# A helical minibinder against a DUF2190 family protein

The starting design was a 90-residue minibinder that laid its second and third helices across the strands of its target, a DUF2190 family protein from Lachnospiraceae.

Target: MKRELYNNVKLIPGGTAVAIDRSGFLSAIVAASVTTAADGQKVAFSVTHCDTQDGEFVAVDDDHIGIDGPLREAAVKTGDMLNVDIDLLGCKQYIKITPTTEATVVYAVVLGDPAQAPV

Starting design: GYSKKEQKKIKKEVYKHFDEMSKVNEELKELVRKGKLSKKIKKRLRREMKNLVAKIVLLIVSLAEYDPEFNEKTEKLLKKQLKEFDKNIN

Predicted complex (target, then binder):
Amino acid sequence: MKRELYNNVKLIPGGTAVAIDRSGFLSAIVAASVTTAADGQKVAFSVTHCDTQDGEFVAVDDDHIGIDGPLREAAVKTGDMLNVDIDLLGCKQYIKITPTTEATVVYAVVLGDPAQAPV
Amino acid sequence: GYSKKEQKKIKKEVYKHFDEMSKVNEELKELVRKGKLSKKIKKRLRREMKNLVAKIVLLIVSLAEYDPEFNEKTEKLLKKQLKEFDKNIN
Repeated sequence: MKRELYNNVKLIPGGTAVAIDRSGFLSAIVAASVTTAADGQKVAFSVTHCDTQDGEFVAVDDDHIGIDGPLREAAVKTGDMLNVDIDLLGCKQYIKITPTTEATVVYAVVLGDPAQAPV
Repeated sequence: GYSKKEQKKIKKEVYKHFDEMSKVNEELKELVRKGKLSKKIKKRLRREMKNLVAKIVLLIVSLAEYDPEFNEKTEKLLKKQLKEFDKNIN
């Protein structure tokens, strides 16, 4: 399947346990807004993948996750805006992105295949 | 759910953020023309663009069930803005 640069942006609503077919995409951004955070609460996301939509999803290697993202647990405040880069190169076809957060977040996933510069 | 007044407010916010994206793209084009697009400036512009994308995406997704035509239109506009950015940042 041929990837089309700049035409491969796809918006996916946030939701737990929803398998995402990432075919044709090399990158993802998790856009998140912290709606409620008590003092000291943190935000993190888990990324898992599988060859099939209904198979056993396992964690992706940490080197797929951007260094500047909050996936390594970051303390947050109500109203904070977060984005996390995920490198999909070498991931299996289906991914799941799940908040593993103490704080309450609203999030969405942006699949893309840009000529993405390092961040 | 969202009332029609609330939906209109959200749509206005979406267009405000698209205006901000357009300003980022115009700044980028001017820096390219002047030969002043340094690595430090590239990093700043990429961060600004990613923040705007996050804001827009969260708002667009929130309206998807209320106005699918607006959702499709704004997704296309987002693709256009990102394509322009990627073309010029490299």

From helix 2, Ala54, Val57, Leu58 and Val61 covered a largely hydrophobic patch that included the target's Leu11, Pro13, Ala31 and Val110. Nearby, Lys50 formed a salt bridge with target Asp85. Helix 3 ran along target Tyr6, Val9 and Leu11.

All structures and outcomes were computed rather than measured, by comparing predicted interfaces. Each design was judged against the best one so far, the baseline.

## D86E

D86E, placed in the starting design, left predicted binding about where it was. Asp86 on helix 3 had no steady partner, while the longer glutamate reached target Tyr6. That contact brought no clear benefit, and the mutation was not kept.

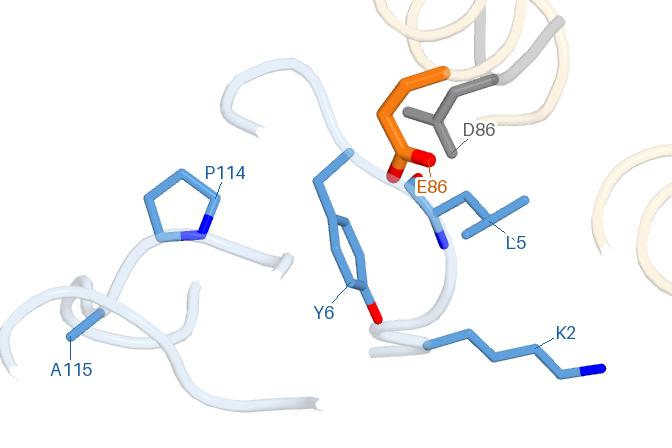
D86E near target Leu5 and Tyr6, with the old side chain gray, the new one orange and target residues blue. In every panel, a dashed line is a polar contact in that particular model; a bond that most other predictions lack is treated as absent in the text.

## V57A and K79Q

With V57A and K79Q present, the binder's predicted hold tightened greatly. Val57 had packed against target Leu11 and Val110, which alanine only grazed. Gln79 stayed on target Val9 without lysine's backbone hydrogen bond. Meanwhile, binder Ile60 reached target Leu11 and binder Val61 reached target Ala108. Perhaps the smaller side chain let helix 2 settle better, though neither mutation was tested alone. This design became the baseline.

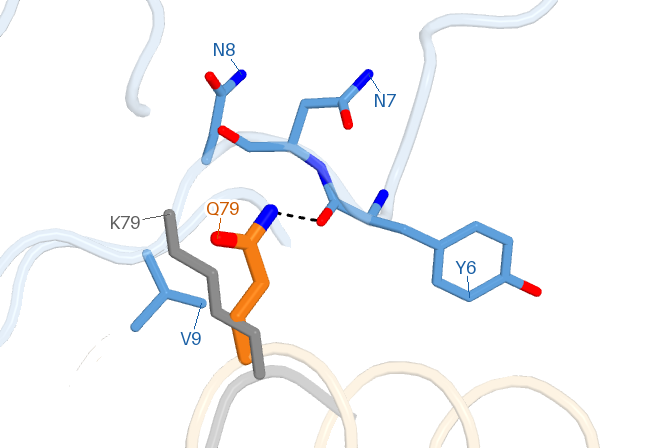
K79Q beside target Asn7, Asn8 and Val9.

## N51Y and L82Y

N51Y with L82Y rendered the binder far less potent in the prediction. Asn51 had hydrogen-bonded to target Asn83, and the binder's Leu82 had rested on target Val9. The rings may have been too bulky, but no reliable complex emerged to show which was responsible.

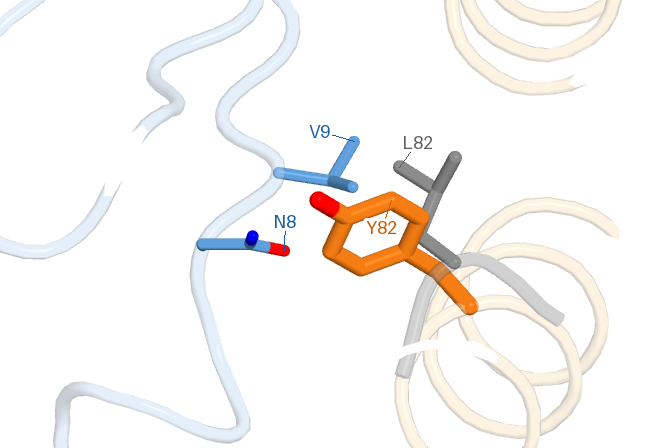
L82Y beside target Asn8 and Val9.

## A57K and L58K

A57K and L58K sharply weakened predicted binding, leaving the binder's placement uncertain. Ala57 had faced target Leu11 and Val110, while Leu58 had covered target Ala31, Ala32, Met81 and Tyr107. Burying charges against such a nonpolar surface was probably costly.

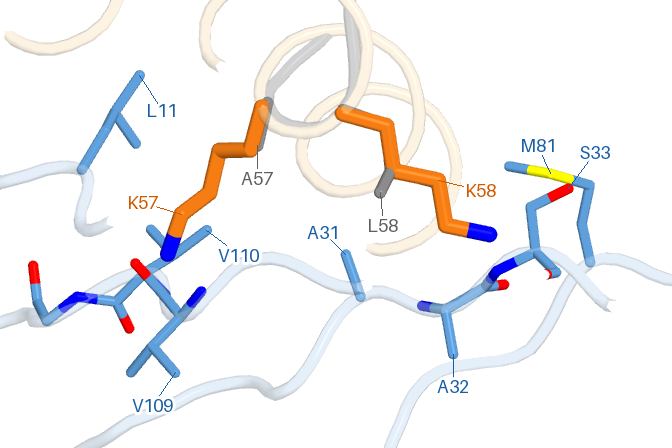
A57K and L58K laid onto the earlier design's pose, near target Leu11, Ala31, Met81 and Val110.

## A54K and A57I

Computed affinity following A54K and A57I turned out far lower, with no dependable pose. Both alanines had made only light contact, Ala54 with target Ala31 and Asn83. Light contact need not mean spare room, and the larger replacements may have pushed the helix away.

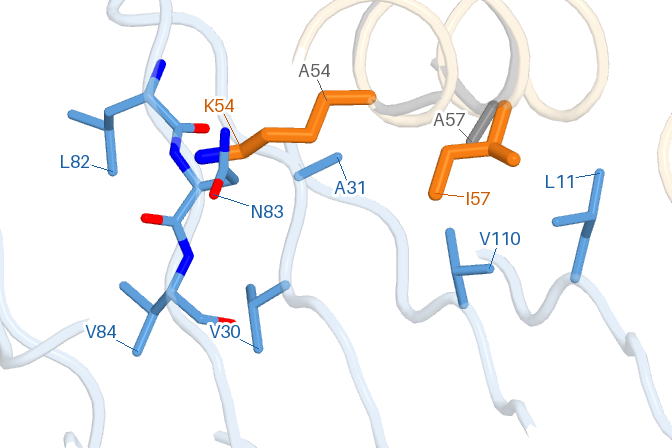
A54K and A57I laid onto the earlier design's pose, near target Leu11, Ala31 and Asn83.

## K50R and A54Q

K50R and A54Q, placed in the baseline, shifted predicted binding unfavorably. Arg50 preserved the salt bridge to target Asp85 but traded target Ile29 for Asn83. Gln54 reached much further than alanine, hydrogen-bonding to the target's Asn83 and the backbone of its Ala32 and Leu82. These added contacts did not explain the loss.

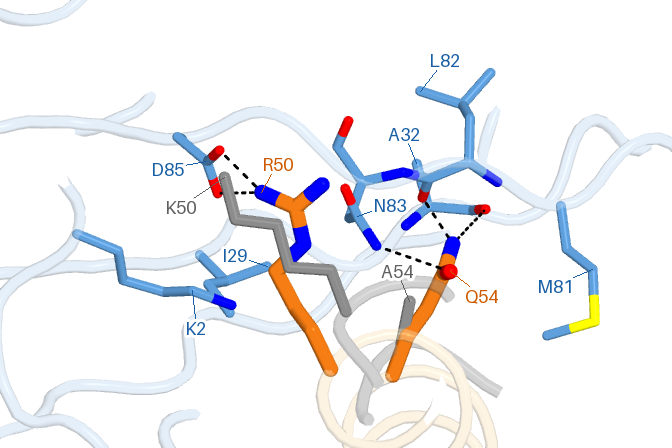
K50R and A54Q among target Ile29, Ala32, Asn83 and Asp85.

## V61E and E75P

With V61E and E75P present, the modelled hold loosened greatly, and the binder could not be placed reliably. Val61 had covered target Pro13 and Ala108, and Glu75 had hydrogen-bonded to the backbone of target Leu11. A buried charge, a proline disturbing helix 3, or both could have been responsible.

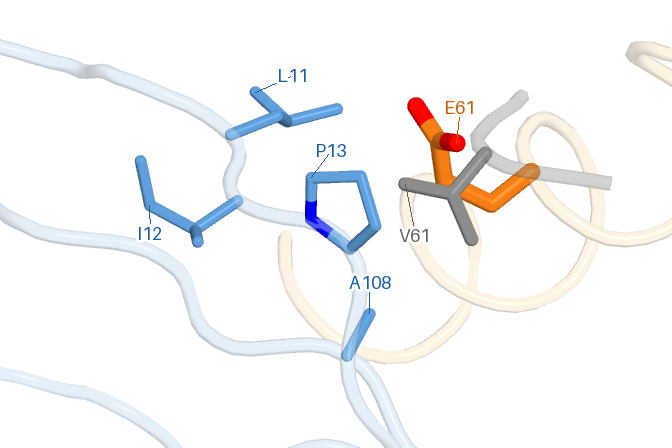
V61E beside target Leu11, Pro13 and Ala108.

## E75T

E75T rendered the binder neither more nor less potent in the prediction. Threonine still touched target Leu11 but gave up the backbone hydrogen bond and the contact with target Lys10, suggesting that both were dispensable. The baseline kept Glu75.

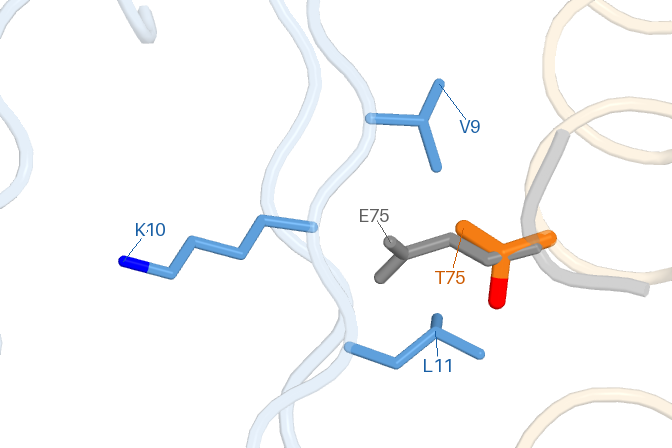
E75T beside target Val9, Lys10 and Leu11.

## L58K

L58K alone severely weakened predicted binding. No trustworthy pose remained, so this mutation was damaging even without A57K. Leucine had sat among target Ala31, Ala32, Met81 and Tyr107, where lysine would presumably have to shed water without finding a compensating charge.

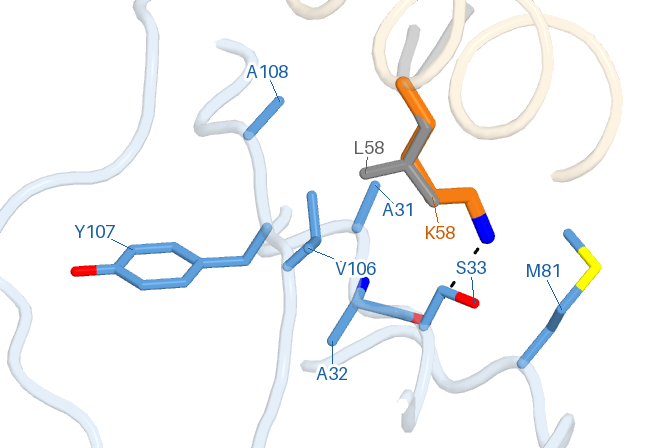
L58K among target Ala31, Ala32, Met81 and Tyr107.

## N51L

Predicted affinity following N51L turned out essentially unchanged. Leucine merely brushed target Asn83, where asparagine had made a hydrogen bond. Either that bond contributed little or other shifts offset its loss, such as binder Lys55 settling on target Met81. The baseline stood.

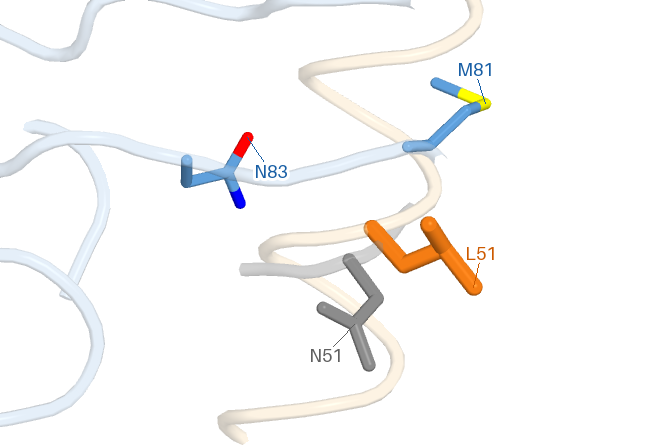
N51L beside target Met81 and Asn83.

## L78Y and Q79V

L78Y and Q79V, placed in the baseline, left computed binding about where it was. Tyr78 covered target Val9 and Leu11 as leucine had, and Val79 kept target Val9 while adding Asn7 and Asn8. This stretch of helix 3 seemed to tolerate other uncharged shapes, but neither mutation was kept.

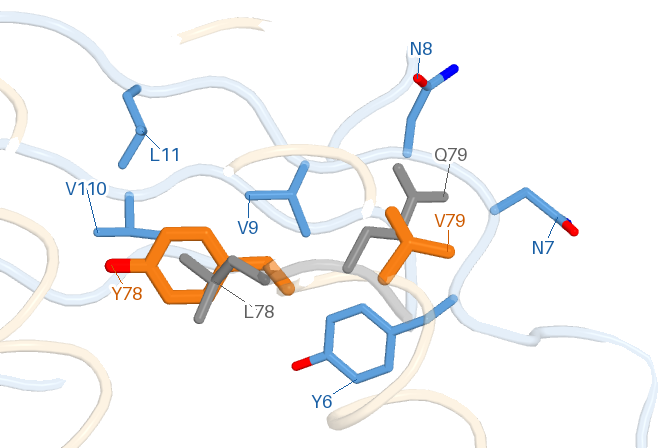
L78Y and Q79V along target Asn7, Asn8, Val9 and Leu11.

## L78R

Once L78R was present, the predicted hold loosened drastically, with no convincing complex. Leucine and tyrosine had both fitted against target Val9 and Leu11, so arginine's charge was a likelier problem than size alone.

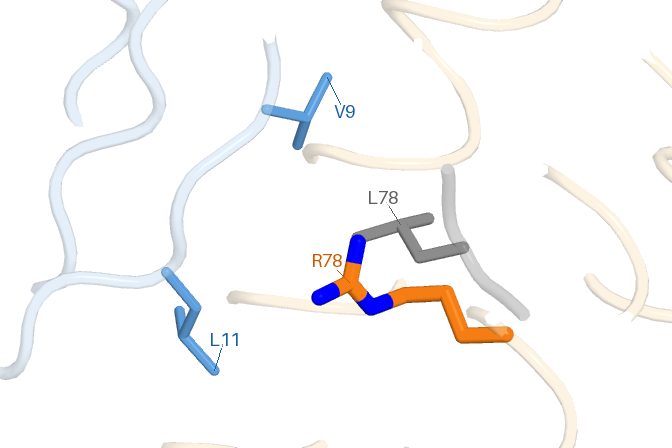
L78R beside target Val9 and Leu11.

## A57W

A57W rendered the binder far less potent in the prediction, and its position became uncertain. Alanine had just reached target Leu11, Ala108 and Val110. Tryptophan's ring is hydrophobic like those neighbors, but it was probably much too large for the gap.

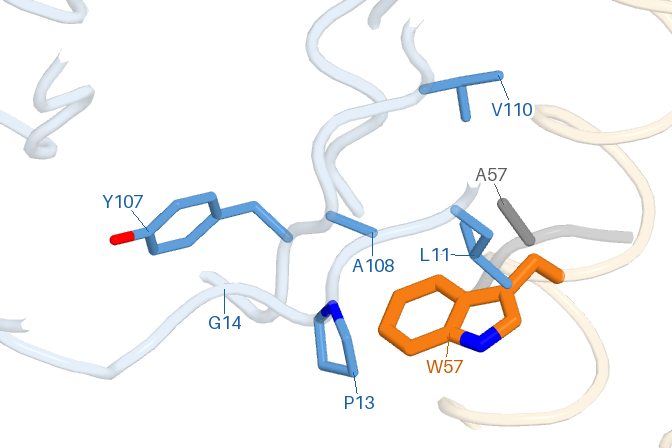
A57W among target Leu11, Ala108 and Val110.

## V61T and Q79K

V61T and Q79K left modelled binding roughly unchanged. Threonine, similar in shape to valine, kept the contacts with target Pro13 and Ala108. Lysine lay on target Val9 as glutamine had, again suggesting that position 79 was permissive. Neither was carried forward.

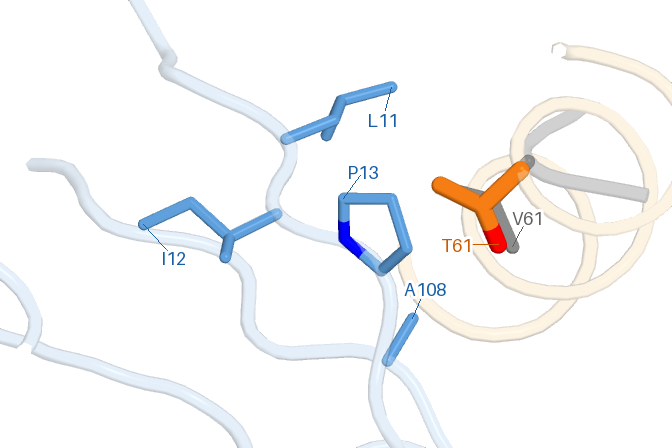
V61T beside target Pro13 and Ala108.

## K55R and N71V

Predicted affinity following K55R and N71V turned out higher. Lys55 had only skimmed target Met81, whereas arginine packed against it, and binder Lys50 gained contact with target Asn83. Neither residue at position 71 touched the target steadily. Arginine's broad, flat end may have helped, but the two effects were not separated. Both mutations joined V57A and K79Q in the baseline.

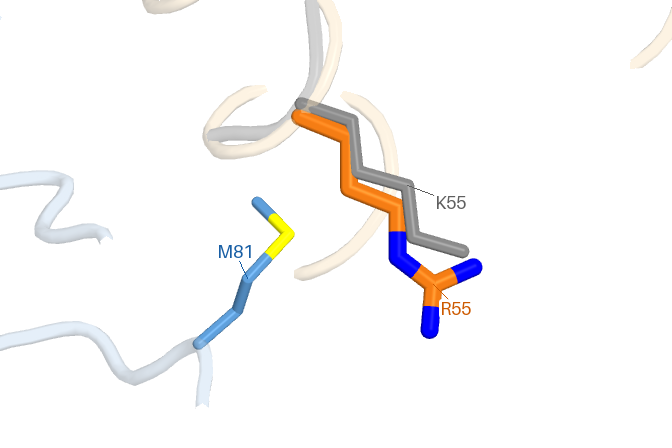
K55R beside target Met81.

## A54V and V61E

A54V and V61E, placed in the new baseline, shifted predicted binding very unfavorably, leaving no reliable pose. Valine may have crowded target Ala31, where Ala54 had rested, and glutamate again brought charge toward target Pro13 and Ala108. Neither was tested alone.

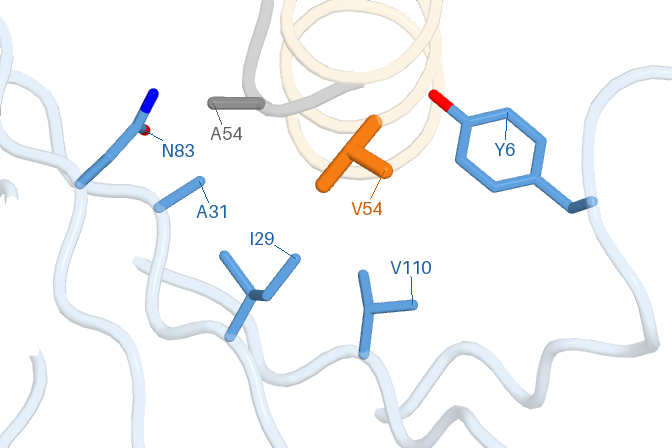
A54V near target Ile29, Ala31 and Asn83.

## A54Y and L82F

With A54Y and L82F present, the computed hold loosened greatly. Tyr54 spread from target Ala31 to Met81 and Asn83, and Phe82 gained packing on target Tyr6 and Val9. However, binder Lys50 and Asn51 lost their contacts with target Asn83, and Arg55 lost target Met81. The tyrosine may have displaced its neighbors, though phenylalanine could also have contributed.

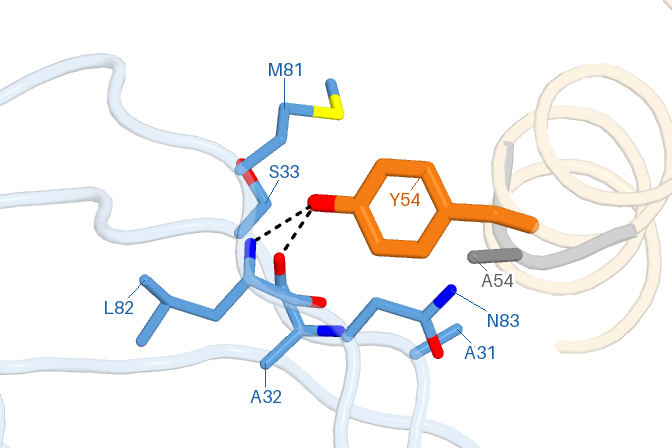
A54Y among target Ala31, Met81 and Asn83.

## V53W and A57W

V53W with A57W rendered the binder far less potent in the prediction, without a credible pose. Val53 had rested on target Val110, which Ala57 also grazed. A57W had already been damaging alone, so this design said little about position 53.

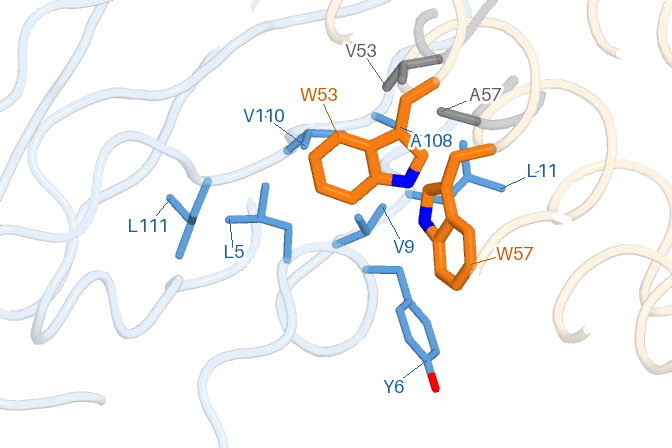
V53W and A57W near target Val9, Leu11, Ala108 and Val110.

## I60A

I60A strengthened predicted binding and was carried forward. Alanine gave up most of isoleucine's contact with target Leu11, while binder Thr74 gained contact there and Leu58 lost target Ala32. Trimming the side chain may have let the two helices fit around Leu11 more comfortably.

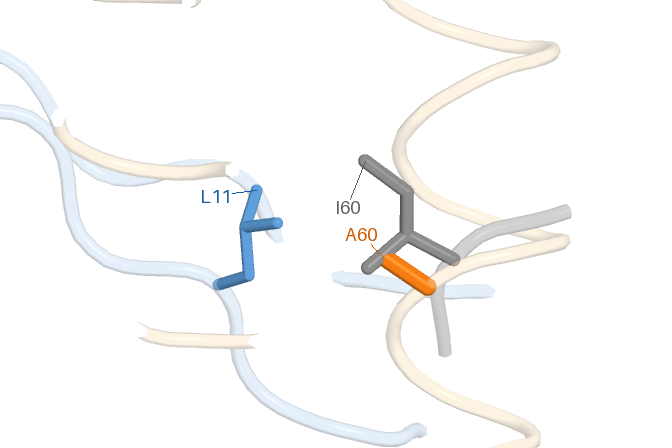
I60A beside target Leu11.

## V57A, K79Q, K55R, N71V and I60A together

The best design carried these five mutations. Its interface was confidently modelled, and it was predicted to bind far better than the start.

Final design: GYSKKEQKKIKKEVYKHFDEMSKVNEELKELVRKGKLSKKIKKRLRREMKNLVARIALLAVSLAEYDPEFVEKTEKLLQKQLKEFDKNIN

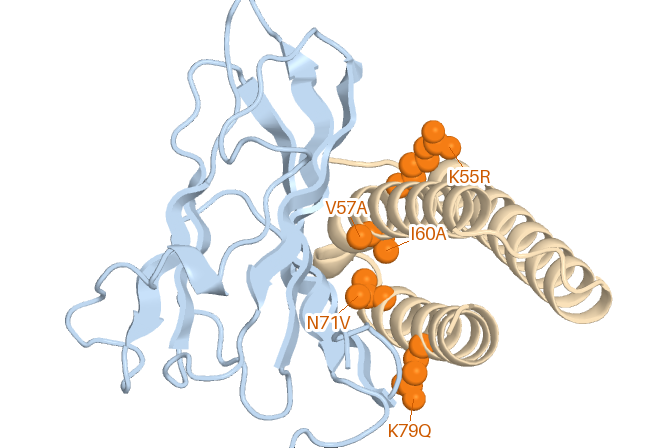
The final complex, with the target pale blue, the binder pale orange and side chains that differ from the start as orange spheres.

Against this target, the predictions favored a close, mostly nonpolar fit. On helix 2, Leu58 covered target Ala31, Val106 and Tyr107, and Val61 covered target Leu11, Pro13 and Ala108. On helix 3, Leu78 lay on target Val9 and Leu11, with binder Val71, Thr74 and Glu75 also gathering around the latter. The binder's Lys50 paired with target Asp85, and its Arg55 rested on target Met81.

The predictions also favored alanine at binder positions 54, 57 and 60. Every design that enlarged Ala54 or Ala57 fared worse, although position 54 was never changed alone. Positions 51, 75, 79 and 86 accepted some substitutions with little effect.

The things to avoid were positive charge at 58 or 78, a large ring at 57, and probably bulk at 54 or negative charge at 61. Extra contacts alone were a poor guide to predicted binding, which seemed to depend more on leaving both helices room to sit against the strands.